# Mutating a nanobody against a Lactobacillus PRD domain protein

The target is a PRD domain protein from Lactobacillus: MKVELYKEFQKYIAKSNYKDELRRVMVYVVSLIHQNKLHPSDIETQILGNHLSEMVNRAKNGKKLEKVDKKIFAKVSQQSLEMSQQVVDFIDNNIGKIAESEKYVLSIHFENMKLD

The starting nanobody, numbered sequentially along its chain, is: QVQLQESGGGLVQAGGSLRLSCAASGHVLRLGDMGWFRQAPGKEREFVGAIHLIYVRTSYADSVKDRFTISRDNAKNTVYLEMNNLKPEDTAVYYCAAKRLFSSGELRAENADYWGQGTQVTVSS

Predicted structure:
Amino acid sequence: MKVELYKEFQKYIAKSNYKDELRRVMVYVVSLIHQNKLHPSDIETQILGNHLSEMVNRAKNGKKLEKVDKKIFAKVSQQSLEMSQQVVDFIDNNIGKIAESEKYVLSIHFENMKLD
Amino acid sequence: QVQLQESGGGLVQAGGSLRLSCAASGHVLRLGDMGWFRQAPGKEREFVGAIHLIYVRTSYADSVKDRFTISRDNAKNTVYLEMNNLKPEDTAVYYCAAKRLFSSGELRAENADYWGQGTQVTVSS
Repeated sequence: MKVELYKEFQKYIAKSNYKDELRRVMVYVVSLIHQNKLHPSDIETQILGNHLSEMVNRAKNGKKLEKVDKKIFAKVSQQSLEMSQQVVDFIDNNIGKIAESEKYVLSIHFENMKLD
Repeated sequence: QVQLQESGGGLVQAGGSLRLSCAASGHVLRLGDMGWFRQAPGKEREFVGAIHLIYVRTSYADSVKDRFTISRDNAKNTVYLEMNNLKPEDTAVYYCAAKRLFSSGELRAENADYWGQGTQVTVSS
């Protein structure tokens, strides 16, 4: 199946020092968004594209996102947490290790897509 | 859509204390920073302080540093401004403001996405 990337994602790939890695992550994420029947706005895809680029950069350079208090995320749905865990697992297995906090911060991107 | 509602303003003697509250409602997971600005008559709105809602970092204007404290009650989606050792020059309308998560830069008046209606604080000598 051909997965078309959002146009805002292509902007971040063009700027990236890790174009192939970022593209692979973005293709995976678009698939997840479709499987979960989410419909992000152009603004949401722009914000997510920047965040995925930063995640790949941290994974490639061994940088760790700051720790977060998990209680802040108590209102995030299980769907959004599962989606973000899948992305983190993909990055861990294919690109490089990243901090547990990445799951929680990324989950807000998916949760906000559920809001109109 | 996020709504911000301030409370806690009033009249207080110099040297006294006051605690302002800002309750956020609506799509609160969209918020990244919340903070306080104030505007005295005939002056521009000035930054007082802010808190990053995910990483829990605070910042303050030099004029209020060591006297004002910002804190958060996550369960109530409420940010507080605890003002101690108040001075007549702290007299102003205090506004709660918020910026969307993942937007660039620190909270400033020109990049705030949401504003409360303001609450008057009057410090008498």

All structures and binding outcomes here are computed predictions, not measurements.

## Variant 1

The first mutation is serine 104 to proline, at a site in the binder's CDR3 loop with no stable target contact. Relative to the starting design, predicted binding is essentially unchanged. Proline also stays clear of the target, and the starting design remains the running best.

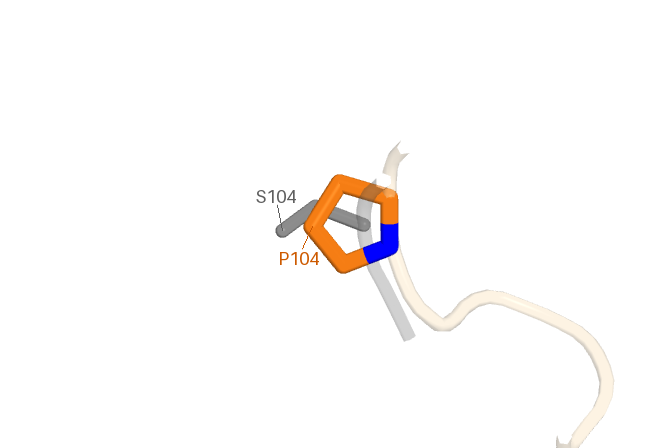
Serine 104 to proline, with the old side chain gray and the new orange; target residues, blue in close-ups, are too distant to appear. The close-ups each come from a single predicted structure, whose polar contacts are dashed; the description keeps to bonds found in a majority of the models.

## Variant 2

Leucine 53 to isoleucine and isoleucine 54 to valine in CDR2 are evaluated with phenylalanine 102 to glycine in CDR3. Leu53 grazes target Ile72, Ile54 meets target Val68 and Phe73, and Phe102 lies against target Ile47, Val105, Ile108 and His109. The result is a looser predicted binder and is set aside. No reliable pose emerges, so contacts cannot explain the loss.

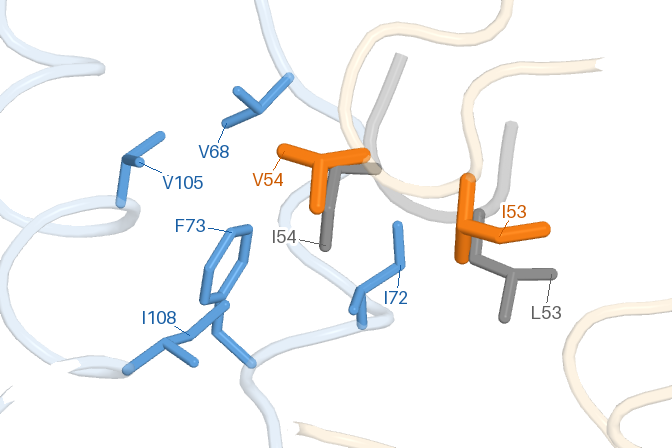
Isoleucine 54 to valine and leucine 53 to isoleucine, with target Val68, Ile72 and Phe73.

## Variant 3

Tyrosine 55 to tryptophan in CDR2 accompanies phenylalanine 102 to glycine and serine 103 to tyrosine in CDR3. Tyr55 rests on target Glu66 and Val68, Phe102 covers the patch around target Ile47 and Ile108, and Ser103 has no regular partner. The combination appears to improve predicted binding and becomes the running best.

Trp55 adds target Leu65 and Val105 to tyrosine's contacts. Tyr103 settles against target Ile47, which Gly102 only brushes, while binder Ile54 leaves target Phe73. The new rings plausibly bury more nonpolar surface, although no single mutation can be credited.

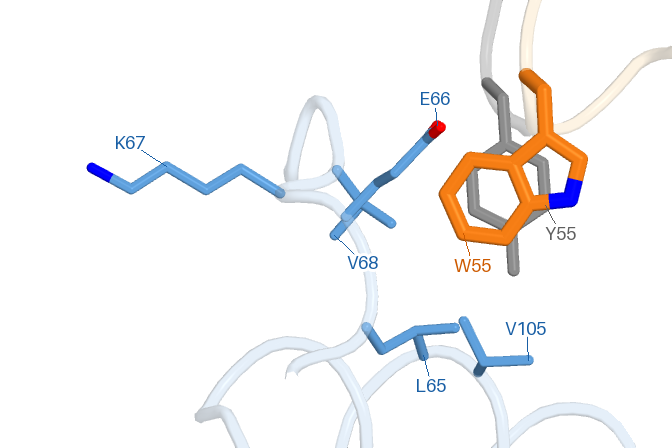
Tyrosine 55 to tryptophan, with target Leu65, Glu66, Val68 and Val105.

## Variant 4

Arginine 100 to glutamine replaces a CDR3 residue that skims target Ile43, Glu44 and Ile47. The computed outcome is negative for binding, so arginine stays. Glutamine makes no lasting contact; being shorter and neutral, it may forfeit an attraction to target Glu44.

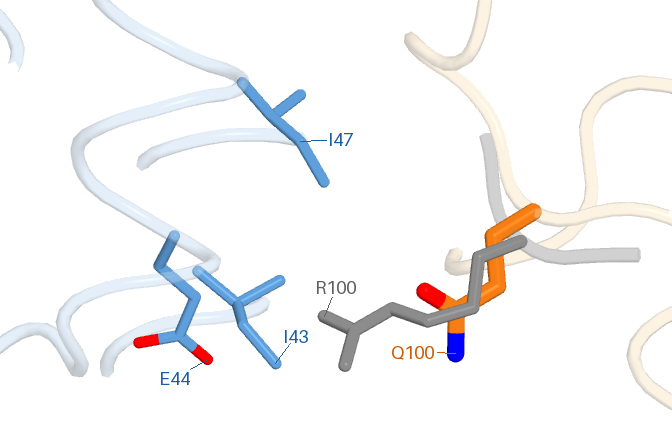
Arginine 100 to glutamine, with target Ile43, Glu44 and Ile47.

## Variant 5

Leucine 101 to tyrosine alters a CDR3 residue lying against target Ile108. Predicted binding improves, and the variant becomes the running best.

Tyr101 keeps that contact, adds packing against target His109 and hydrogen-bonds to it. A ring with a hydroxyl probably suits this pairing of nonpolar and polar helix residues. Elsewhere, binder Leu29 gains target Lys75 and Val76, and binder Asn74 moves its hydrogen bond from the target's Lys71 backbone to Asp69.

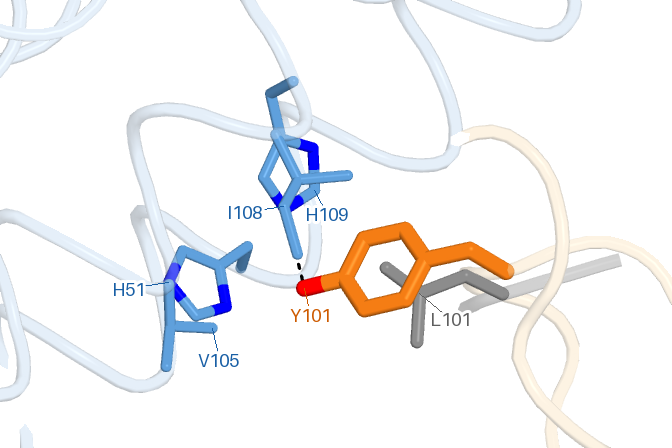
Leucine 101 to tyrosine, with target His51, Val105, Ile108 and His109.

## Variant 6

Leucine 53 to isoleucine is evaluated alone, at a site in slight contact with target Ile72. The variant is predicted to bind about as tightly as the running best, which stands. Ile53 is equally peripheral, probably making its branching unimportant, while binder Leu29 trades target Lys75 for Glu111.

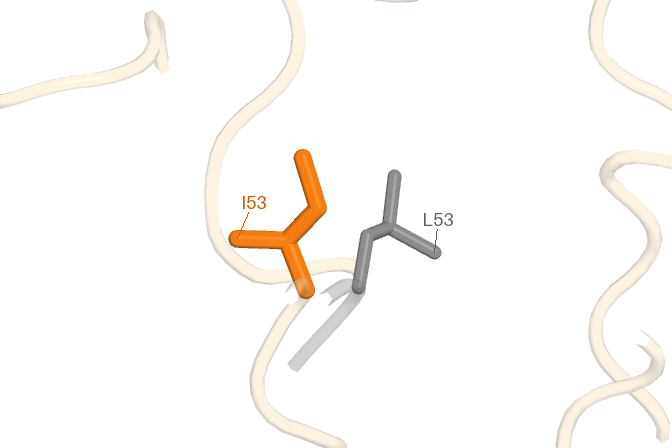
Leucine 53 to isoleucine, with no target residue near enough to draw.

## Variant 7

Arginine 30 to asparagine in CDR1 joins leucine 53 to tyrosine and tryptophan 55 to asparagine. Arg30 lies against target Leu115, hydrogen-bonds to its backbone and forms a salt bridge with target Asp116. Leu53 grazes target Ile72, and Trp55 here covers target Leu65 and Glu66. The set appears to impair predicted binding severely and is dropped.

Asn30 hydrogen-bonds to target Asn112, Asn55 contacts and hydrogen-bonds to target Glu66, and Tyr53 skims target Ile72 and Val105. The new bonds probably cannot replace a salt bridge and a broad ring, though the effects are not separable.

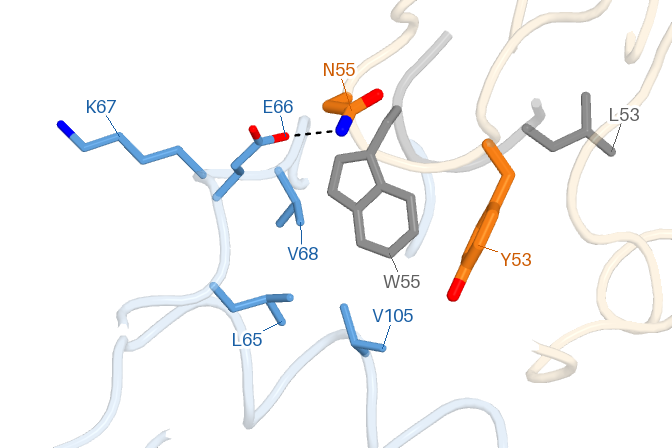
Tryptophan 55 to asparagine and leucine 53 to tyrosine, with target Leu65, Glu66 and Val105.

## Variant 8

Isoleucine 54 to valine shortens a side chain that now sits against target Ile108. The computed outcome is unfavorable for binding, and isoleucine is retained. Valine only brushes target Val68, Ile72, Phe73, Val105 and Ile108, suggesting that the extra carbon helps fill this hydrophobic patch.

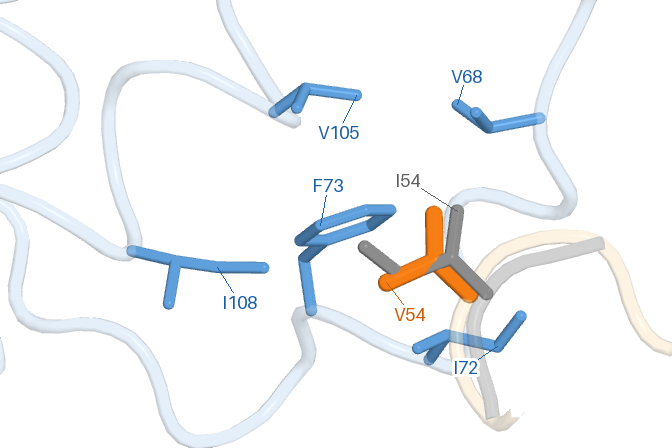
Isoleucine 54 to valine, with target Val68, Ile72, Phe73, Val105 and Ile108.

## Variant 9

The mutations are arginine 30 to tyrosine, arginine 57 to lysine and glycine 102 to leucine. Arg30 engages target Leu115 and Asp116, Arg57 in CDR2 forms a salt bridge with target Glu66, and Gly102 grazes target Ile47. Predicted binding deteriorates sharply, and none is kept.

Lys57 preserves its salt bridge, and Leu102 presses against target Ile47. Tyr30 meets target Asn112 and Leu115 but lacks arginine's salt bridge and backbone hydrogen bond, one possible cause of the decline.

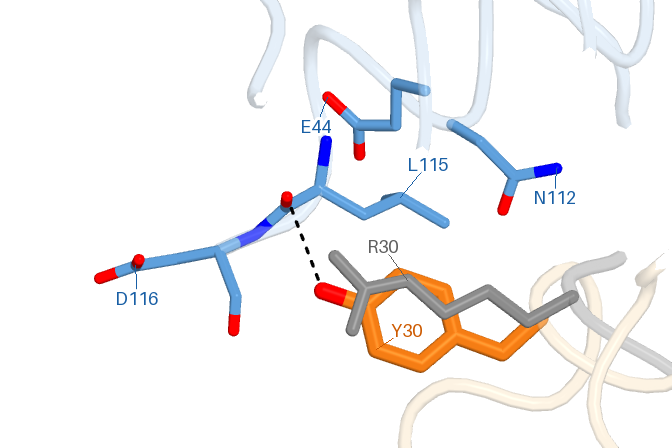
Arginine 30 to tyrosine, with target Asn112, Leu115 and Asp116.

## Variant 10

Under evaluation is leucine 53 to methionine, where leucine lightly touches target Ile72. Modelled binding is about as tight as that of the running best, so leucine stays. Methionine reaches target Ile108 and binder Leu29 exchanges target Lys75 for Glu111, apparently without net benefit.

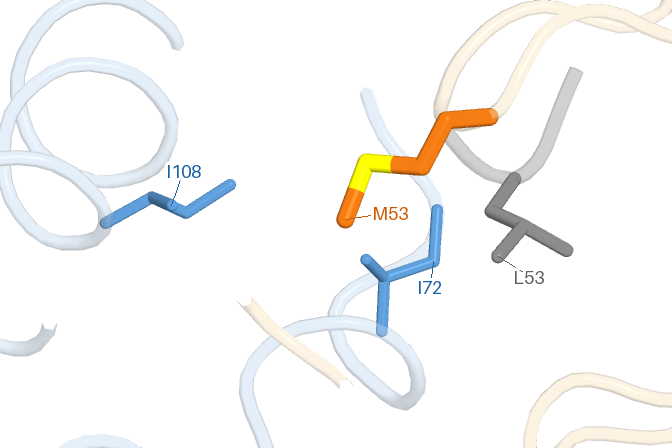
Leucine 53 to methionine, with target Ile72 and Ile108.

## Variant 11

Histidine 27 to methionine in CDR1 comes with glycine 102 to methionine and tyrosine 103 to valine. His27 rests on target Leu115, Gly102 brushes target Ile47, and Tyr103 here skims target Ile43 and Ile47. Together they appear to weaken predicted binding greatly and are discarded.

Met102 reaches target Glu44, Ile47 and Asn112, but Met27 and Val103 hold no stable contacts. Losing both rings may outweigh the gain, or the loop may need glycine's flexibility.

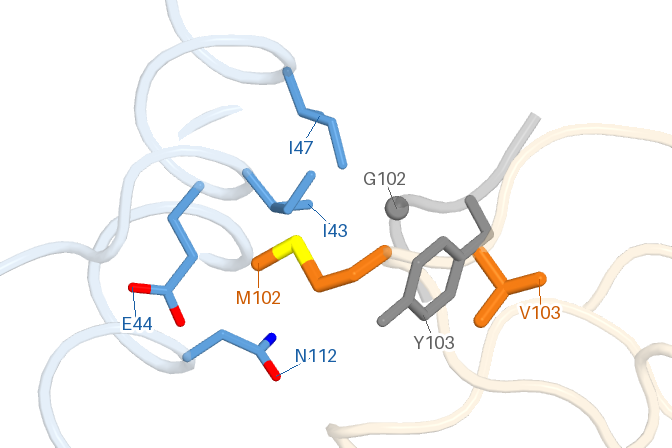
Glycine 102 to methionine and tyrosine 103 to valine, with the old binder overlaid on the new pose beside target Ile43, Glu44, Ile47 and Asn112.

## Variant 12

This variant combines leucine 29 to asparagine, tyrosine 101 to phenylalanine and glycine 102 to asparagine. Leu29 in CDR1 contacts target Lys75 and Val76, Tyr101 engages target Ile108 and His109, and Gly102 grazes target Ile47. The computed outcome is strongly negative for binding, and the running best stands. The pose is too uncertain to explain this, although phenylalanine necessarily lacks tyrosine's hydrogen-bonding hydroxyl.

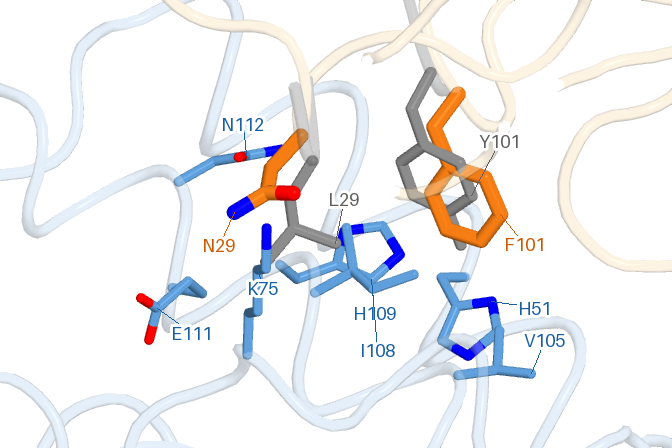
Tyrosine 101 to phenylalanine and leucine 29 to asparagine, with target Lys75, Ile108 and His109.

## Variant 13

Tyrosine 101 to isoleucine replaces the residue that lies over target Ile108 and hydrogen-bonds to target His109. Relative to the running best, predicted binding deteriorates, so tyrosine stays. Like the original leucine, Ile101 reaches only target Ile108, suggesting that engaging the histidine matters. Binder Leu29 also loses target Val76, and binder Asn74 its bond to target Asp69.

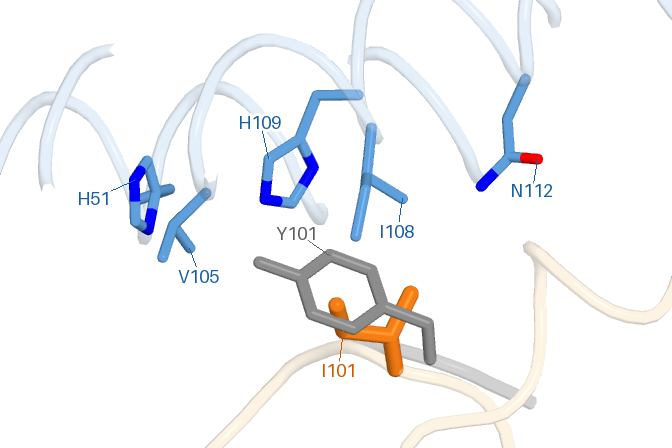
Tyrosine 101 to isoleucine, with target Val105, Ile108 and His109.

## Variant 14

Tryptophan 55 to lysine is evaluated where the indole covers target Leu65 and Glu66. The result is a looser predicted binder and is not adopted. Despite its complementary charge, lysine scarcely reaches target Glu66, so this site probably rewards broad packing more than charge.

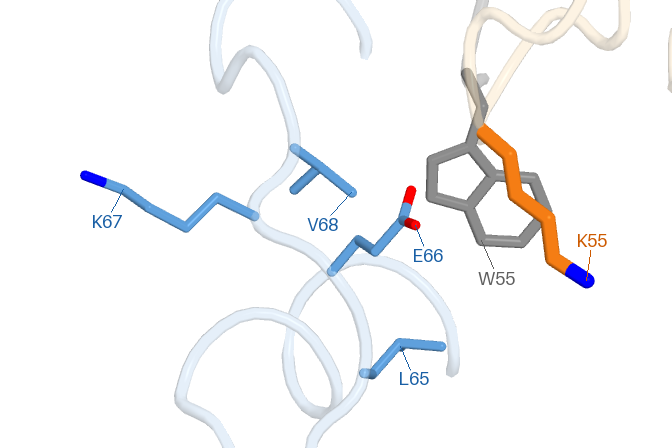
Tryptophan 55 to lysine, with target Leu65, Glu66, Lys67 and Val68.

## Variant 15

Valine 56 to glycine removes a CDR2 side chain with no persistent target contact. It appears to improve predicted binding and enters the running best. Glycine has no stable partner either, and binder Leu29 loses target Lys75, so contacts do not explain the gain. A freer backbone may help the neighboring Trp55 and Arg57 settle.

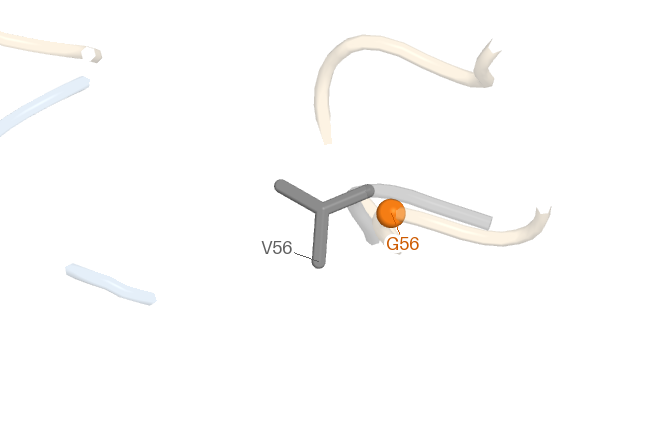
Valine 56 to glycine, with no target residue near enough to draw.

## Variant 16

Serine 104 to proline recurs in the current background, where serine still lacks a regular partner. The computed outcome is flat for binding, and serine is retained. Proline again makes no lasting contact, suggesting a tolerant site outside the interface.

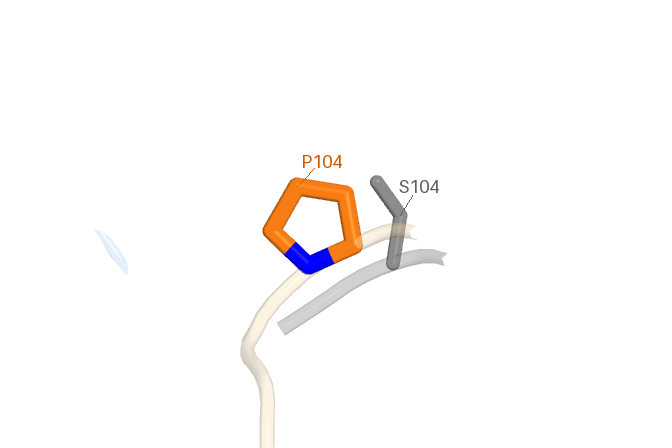
Serine 104 to proline, with the target too distant to appear.

## Variant 17

The mutations are isoleucine 54 to glycine, lysine 99 to leucine and glycine 102 to serine. Ile54 sits against target Ile108, Lys99 in CDR3 has no stable target contact, and Gly102 brushes target Ile47. Predicted binding deteriorates greatly, and the running best stands. No dependable pose is available to explain the loss, though removing the Ile54 side chain may contribute, given the result with valine.

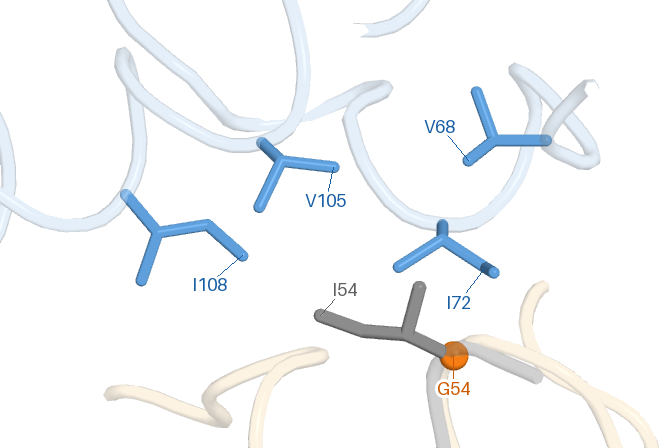
Isoleucine 54 to glycine, overlaid on the earlier design's pose beside target Val68, Ile72, Val105 and Ile108.

## The final design and what the predictions favor

The overall best is variant 15, which has a confidently modelled interface and is predicted to bind far better than the starting design. It carries tyrosine 55 to tryptophan, valine 56 to glycine, leucine 101 to tyrosine, phenylalanine 102 to glycine and serine 103 to tyrosine.

Its sequence is: QVQLQESGGGLVQAGGSLRLSCAASGHVLRLGDMGWFRQAPGKEREFVGAIHLIWGRTSYADSVKDRFTISRDNAKNTVYLEMNNLKPEDTAVYYCAAKRYGYSGELRAENADYWGQGTQVTVSS

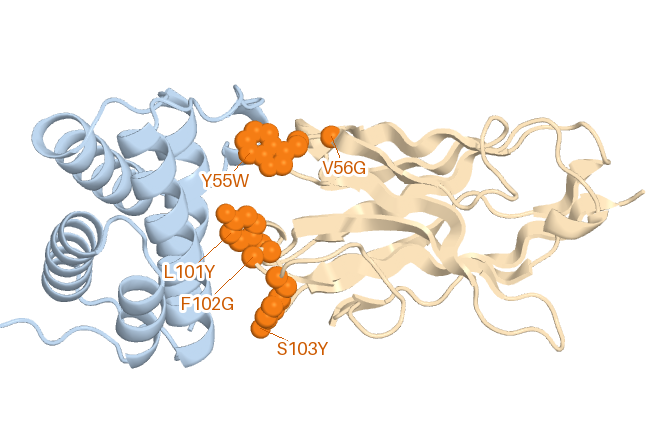
The final complex, with the target pale blue, the binder pale orange and side chains that differ from the start as orange spheres.

The predictions favor hydrophobic packing supported by polar bonds. The best-supported binder choices are a full-length isoleucine at 54 against target Ile108, a broad tryptophan at 55 across target Leu65, Glu66, Val68 and Val105, and a tyrosine at 101 that covers target Ile108 and hydrogen-bonds to target His109. Glycine is preferred to valine at 56, and arginine to glutamine at 100.

Other contacts are present but untested individually. Binder His27 meets target Leu115, Leu29 meets target Val76 and Asn112, and Tyr103 meets target Ile43 and Ile47. Binder Arg57 pairs with target Glu66, and framework Asn74 bonds to target Asp69.

The predictions disfavor shrinking binder residue 54, placing lysine at 55 or using leucine or isoleucine at 101. Replacing binder Arg30 or Gly102 warrants caution, since every such variant fares far worse, although always alongside other mutations. The single substitutions tried at 53 and 104 make little predicted difference.